Q: The starting design is a minibinder against a TNase-like domain-containing protein from Chloroflexota.

Target: MYTYKASVIRVVDGDTVYVDVDLGFYLRQVMKLRLKGINTPEIRGPERPEGLKAKQFVEKTLAQCPAVVVKTDKIGKYGRYVAEVWYLPGSDDPQAILTQGQNLNQVLLEQGLARPLD

Binder: GKNEKIIDILKVGDYTVEVYIENGEFKARTKVPKDLSFEELIEISKFVGEKVLKKEYAKEISIPPKEKSAKEDDEEIFLIFYLKNPEELLNQ

Here is the predicted structure of the unmutated complex.
């Protein structure tokens, strides 16, 4: 399991975000992340009202976060990477985020904004 | 690129890194497998990027997200490094 400090660039929908992964010094890696193990409703079509609720929740939550911690496993595919996102409002300290923060993937499930991905 | 000019070729471990100018933009590239894990992509980006920074071709490097390609027939793709000089940014 690998962890990376990142900042949020843009929330695409409730389970998809763009982040800027800190590689150290003056290196920045932009990544499109898919939240592991969950689905949020689509923001187009008949699911749009519930999809927007999930998206807006993620936007509001991550707007409070100067940084997040991205947890990945070894397996990624084709330019879309599956990850868990950890956050602690107001914190940019990776250690504090990991030990005192929350797992966004799980919070979305607990709030009823996402369903487990089969 | 149609207006591509190779400036330098670096060896970074097993990677051959081309430093070039394309359409007035300063870039670097290296071939990588198209099926990299998150960790593999990060490690290659860091390994190559740090060497390019040490050679002072850039003061800051931005590495775009890898584009999904449903119809790539090659086993390898280019990993692109956008090379920025902080002095240019200060002169804007």

How does it sit?

A: All structures and binding outcomes here are computed, not measured. The binder's first helix lays Phe38, Leu41 and Ile42 on a largely hydrophobic patch including target Tyr4, Leu23, Met31 and Tyr81. Binder Ile61 and Ile63 pair backbones with target Tyr26, Arg28 and Val30, as in a sheet.

Q: Binder Leu41 rests against target Gln29, Met31 and Tyr81, while Glu50 grazes target Phe25 and Leu27. How does Leu41→Tyr + Glu50→Tyr compare with the start?

A: It is predicted to bind far worse, with no reliable pose. Tyrosine may be too bulky at 41, though neither substitution is isolated. The start remains the working design.

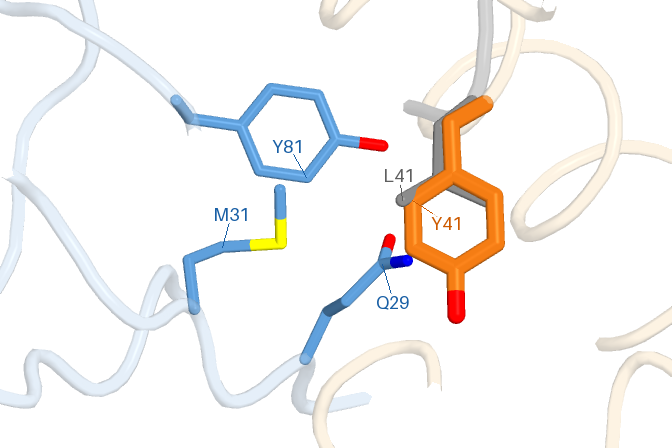
Leu41→Tyr beside target Gln29, Met31 and Tyr81, with the old side chain gray, the new orange and target residues blue. Dashes in these pictures mark polar contacts in a single prediction; the text follows the consensus of the predictions, so the two can differ.

Q: Binder Ser37 skims the target's Lys74 loop, Gly49 brushes target Leu27, and Lys68 has no steady partner. Is Ser37→Leu + Gly49→His + Lys68→Tyr favorable?

A: No, it is modelled as strongly unfavorable. No convincing complex emerges, so contacts cannot explain why.

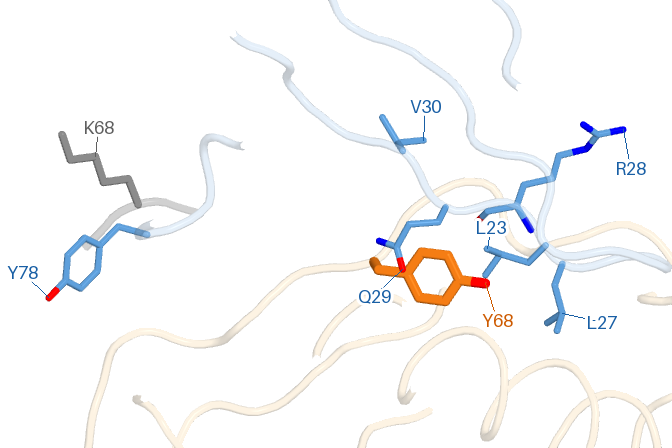
Lys68→Tyr overlaid on the earlier pose, with target Arg28, Gln29 and Tyr78.

Q: Binder Ser45 hydrogen-bonds to target Gln29, which Ile63 also touches. Is Ser37→Phe + Ser45→Gln + Ile63→Gln likely to harm binding?

A: Yes, severe harm is predicted, and the pose is uncertain. Larger residues at 37 and 45 may crowd the interface, while glutamine suits a strand less than isoleucine does.

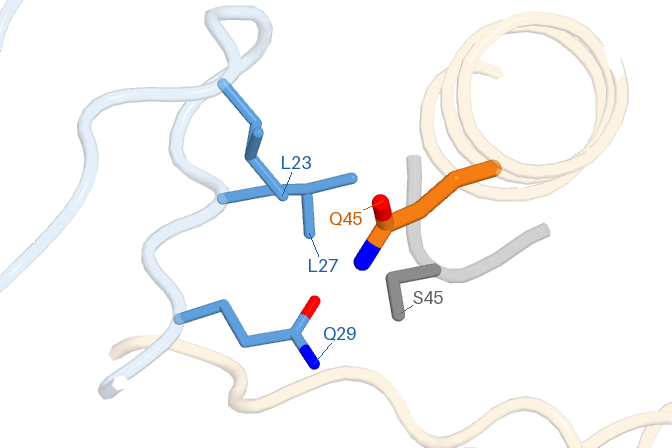
Ser45→Gln with target Leu23, Leu27 and Gln29.

Q: In a binder loop, Pro65 meets target Tyr18 and Val30, and Lys66 meets target Gly79. How would Pro65→Ile + Lys66→Leu + Lys68→Phe change engagement?

A: Predicted engagement weakens greatly, leaving no dependable pose. Losing proline may loosen the loop.

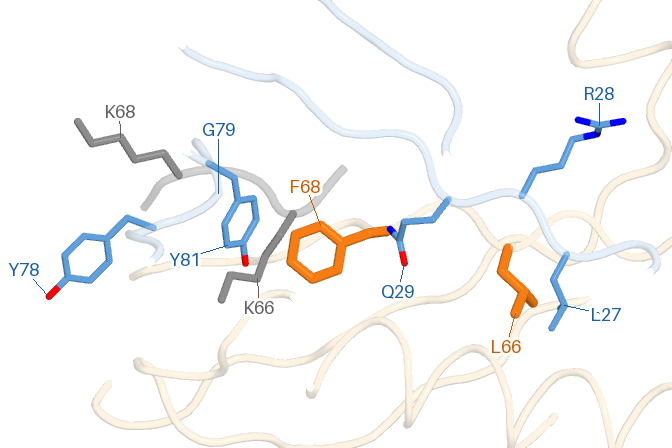
Lys66→Leu + Lys68→Phe overlaid on the earlier pose, with target Tyr78, Gly79 and Tyr81.

Q: Just before the binder's helix, Leu36 has a backbone hydrogen bond with target Tyr81, which Ser37 only grazes. Might Leu36→Met + Ser37→Thr bind more poorly?

A: No, better binding is expected, and this becomes the working design. Met36 keeps the bond and reaches target Tyr78, while Thr37 adds a backbone hydrogen bond with target Tyr81. Together they probably seat the loop more firmly.

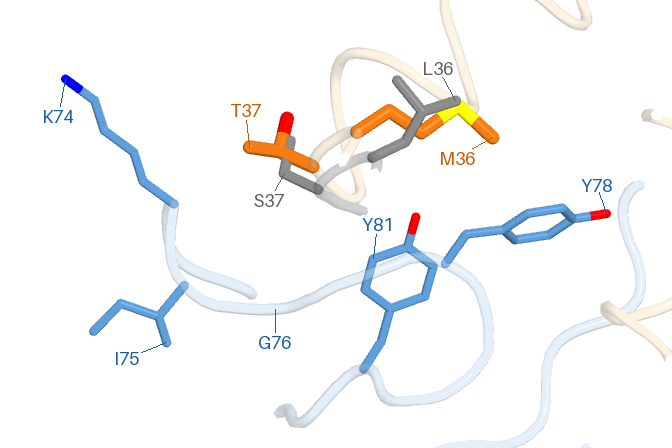
Leu36→Met + Ser37→Thr with target Lys74, Tyr78 and Tyr81.

Q: With binder Met36 touching target Tyr78 and Tyr81, how does Met36→Leu alone compare with the working design?

A: It is predicted to bind worse, so methionine stays. Leucine keeps the bond to target Tyr81 but loses target Tyr78, and binder Lys66 leaves target Gly79. Methionine's reach seems useful in this setting.

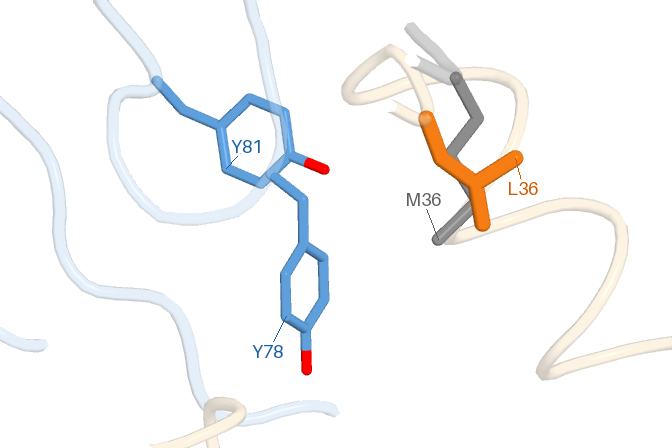
Met36→Leu with target Tyr78 and Tyr81.

Q: Binder Ser45 bonds to target Gln29, Gly49 lies by target Leu27, and Pro64 skims target Gln29, Val30 and Tyr78. Is Ser45→Tyr + Gly49→Phe + Pro64→Ile favorable?

A: No, the prediction is highly unfavorable, without a credible pose. Two rings replacing small residues could hold the helix off the target.

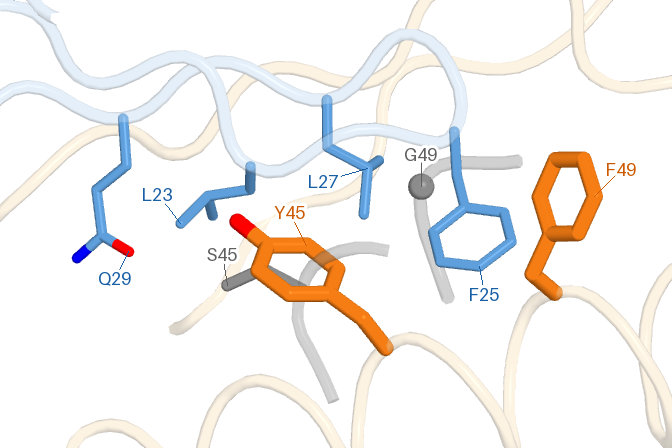
Ser45→Tyr + Gly49→Phe with target Leu23, Phe25, Leu27 and Gln29.

Q: Binder Thr37 has its backbone bond with target Tyr81. Is Thr37→Ser likely to be harmful?

A: Yes, it is predicted to be very harmful. Serine touches target Lys74, but neither it nor binder Met36 bonds to target Tyr81, and the helix loses some packing. Threonine's extra methyl group may steady the loop's shape.

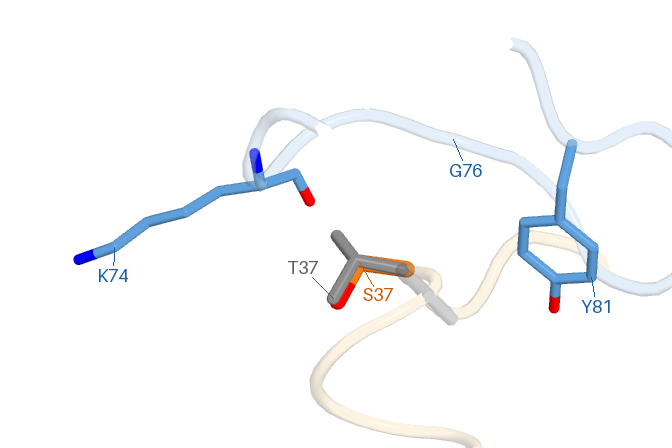
Thr37→Ser with target Lys74, Gly76 and Tyr81.

Q: Binder Leu41 now nestles among target Gln29, Met31, Tyr78 and Tyr81. What would Leu41→Pro do to engagement?

A: Modelled engagement falls sharply, with no settled pose. Proline lacks a backbone hydrogen-bond donor and probably distorts the helix.

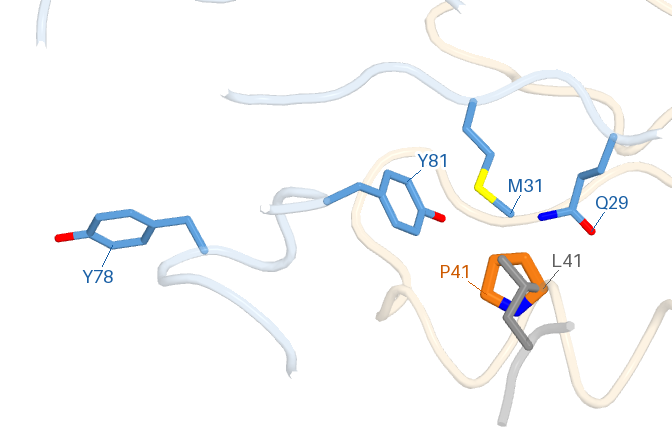
Leu41→Pro with target Gln29, Met31, Tyr78 and Tyr81.

Q: Leu41→Val + Phe78→Met changes that same leucine and a binder strand residue that grazes target Tyr78. Might it bind more poorly?

A: Yes, much poorer binding is expected, and its placement is unclear. Valine is shorter and less suited to helices, though either substitution could be responsible.

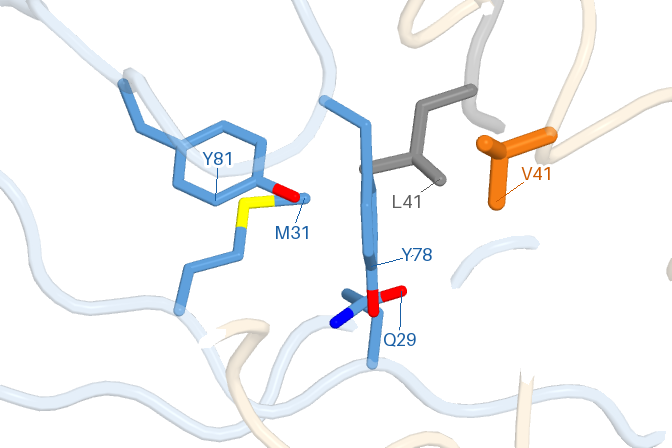
Leu41→Val with target Gln29, Met31, Tyr78 and Tyr81.

Q: How does Leu41→Ile + Lys68→Tyr compare, replacing the packed leucine and the unpartnered loop lysine?

A: This candidate is predicted to bind far worse than the working design. Without a trustworthy pose, the cause stays open.

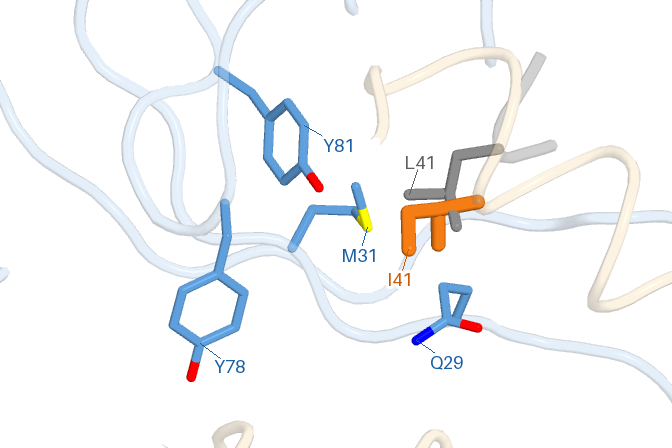
Leu41→Ile with target Gln29, Met31, Tyr78 and Tyr81.

Q: Binder Lys66 lies against target Tyr78 and Gly79. Is Lys66→Pro favorable?

A: Yes, it is predicted to help and joins the working design. Pro66 touches target Tyr78, while binder Thr37 and Glu39 gain contact with target Lys74, the glutamate bonding to its backbone. Some contacts go, including Met36's with target Tyr78 and Thr37's bond with target Tyr81. Proline may stiffen the loop in a useful shape.

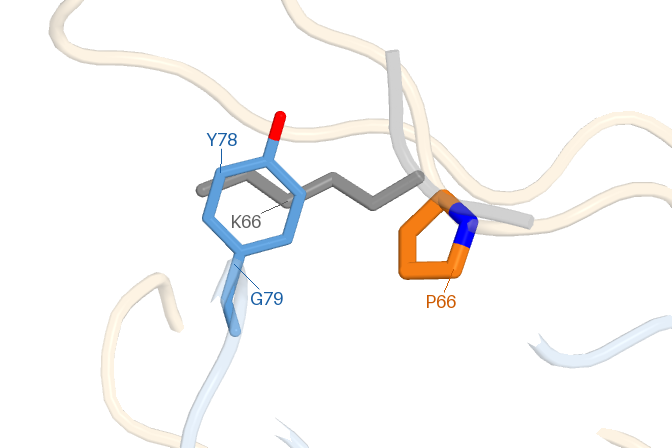
Lys66→Pro with target Tyr78 and Gly79.

Q: Binder Leu41 touches target Gln29, Met31 and Tyr81, Lys46 touches target Leu23, and Glu60 touches target Tyr26. Is Leu41→Gln + Lys46→Arg + Glu60→Ile likely to do harm?

A: Yes, a large loss is predicted. Gln41 hydrogen-bonds to target Tyr81, Arg46 bonds to target Leu23's backbone, and Ile60 retains target Tyr26, but binder Glu39 loses its bond with target Lys74. Burying a polar amide at 41 may cost more than the new bonds repay.

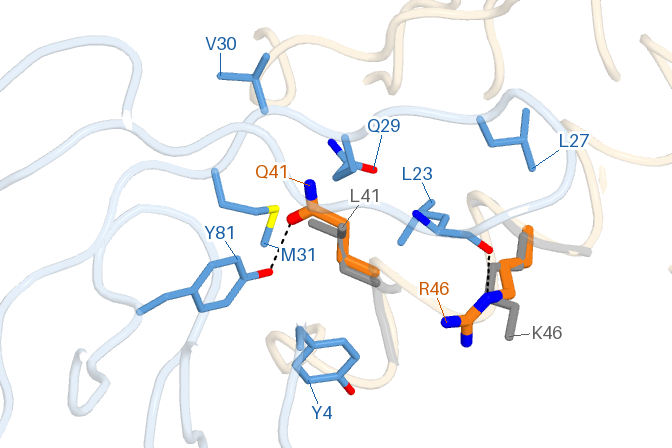
Leu41→Gln + Lys46→Arg with target Leu23, Met31 and Tyr81.

Q: Binder Glu39 rests on target Tyr2 and bonds to target Thr72 and the backbone of target Asp73 and Lys74. Binder Pro65 touches target Val30. How would Glu39→Trp + Pro65→Met affect engagement?

A: Computed engagement is much weaker. Trp39 keeps only target Tyr2, while Met65 reaches target Met31, Lys32, Tyr78 and Tyr81. The added packing probably cannot replace glutamate's bonds or proline's rigidity.

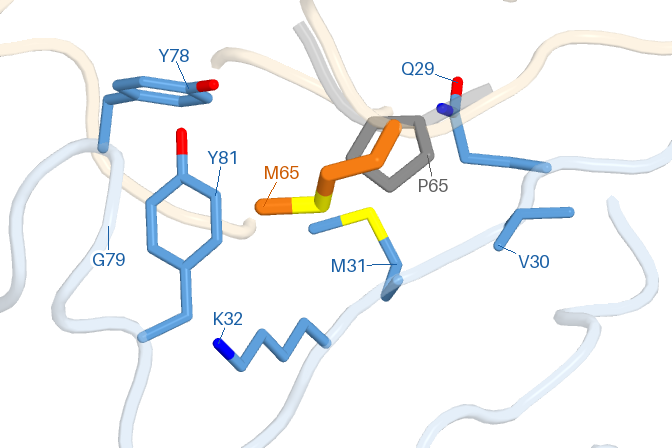
Pro65→Met with target Met31, Lys32, Tyr78 and Tyr81.

Q: Binder Met36 retains its backbone bond with target Tyr81, and Lys68 now touches target Tyr78. Might Met36→Lys + Lys68→Phe bind more poorly?

A: Yes, far poorer binding is expected, with no clear pose to explain it. Every candidate with a ring at 68 fares badly, though always alongside other substitutions.

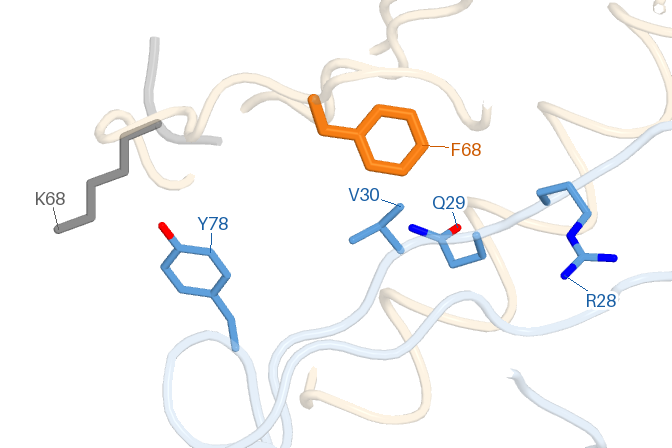
Lys68→Phe overlaid on the earlier pose, with target Arg28, Val30 and Tyr78.

Q: Binder Met36 bonds to target Tyr81, Leu41 meets target Gln29, Met31 and Tyr81, and Glu50 just reaches target Leu27. How does Met36→Leu + Leu41→Ile + Glu50→Leu compare?

A: It is predicted to bind better and becomes the working design. Leu50 covers target Phe25 and Leu27, Ile41 keeps only target Met31, and Leu36 merely brushes the target. Binder Pro65 regains target Tyr18, while backbone bonds to target Gln29 disappear. Hydrophobic packing at 50 is a plausible reason, since the other two substitutions also occur in poorer candidates, but no variant isolates it.

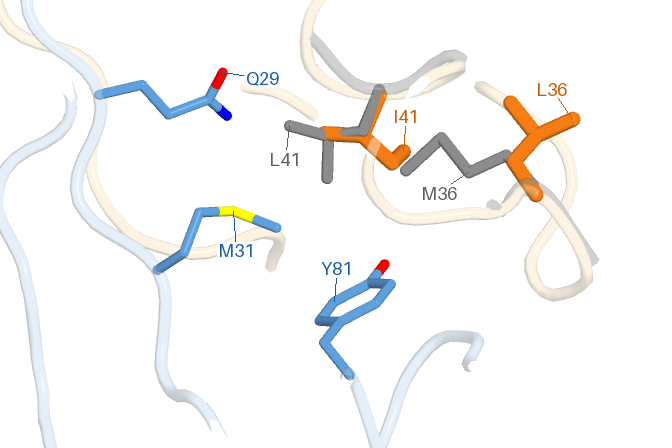
Met36→Leu + Leu41→Ile with target Gln29, Met31 and Tyr81.

Q: Which candidate is best overall?

A: That one, predicted to bind far better than the start. Its net changes are Ser37→Thr + Leu41→Ile + Glu50→Leu + Lys66→Pro.

Sequence: GKNEKIIDILKVGDYTVEVYIENGEFKARTKVPKDLTFEEIIEISKFVGLKVLKKEYAKEISIPPPEKSAKEDDEEIFLIFYLKNPEELLNQ

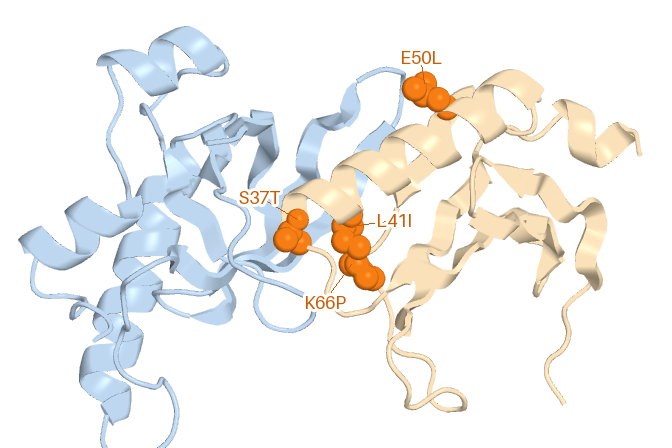
The final complex, with the target pale blue, the binder pale orange and side chains differing from the start as orange spheres.

Q: What does this target want from a binder?

A: The predictions favor a hydrophobic helix face: Phe38, leucine or isoleucine at 41, and Ile42 over target Tyr4, Leu23 and Met31, extended by Leu50 and Leu53 toward target Phe25 and Leu27. Binder Glu39 supplies hydrogen bonds around target Thr72, and small Ser45 bonds to target Gln29. Alongside, binder Ile61 and Ile63 maintain strand pairing, with Thr37, Pro65 and Pro66 probably shaping the loops.

They disfavor proline at binder position 41 and serine at 37. Less certainly, because the substitutions come in groups, they argue against polar or aromatic residues at 41, bulk at 45 and 49, rings at 68, and giving up Glu39 or Pro65.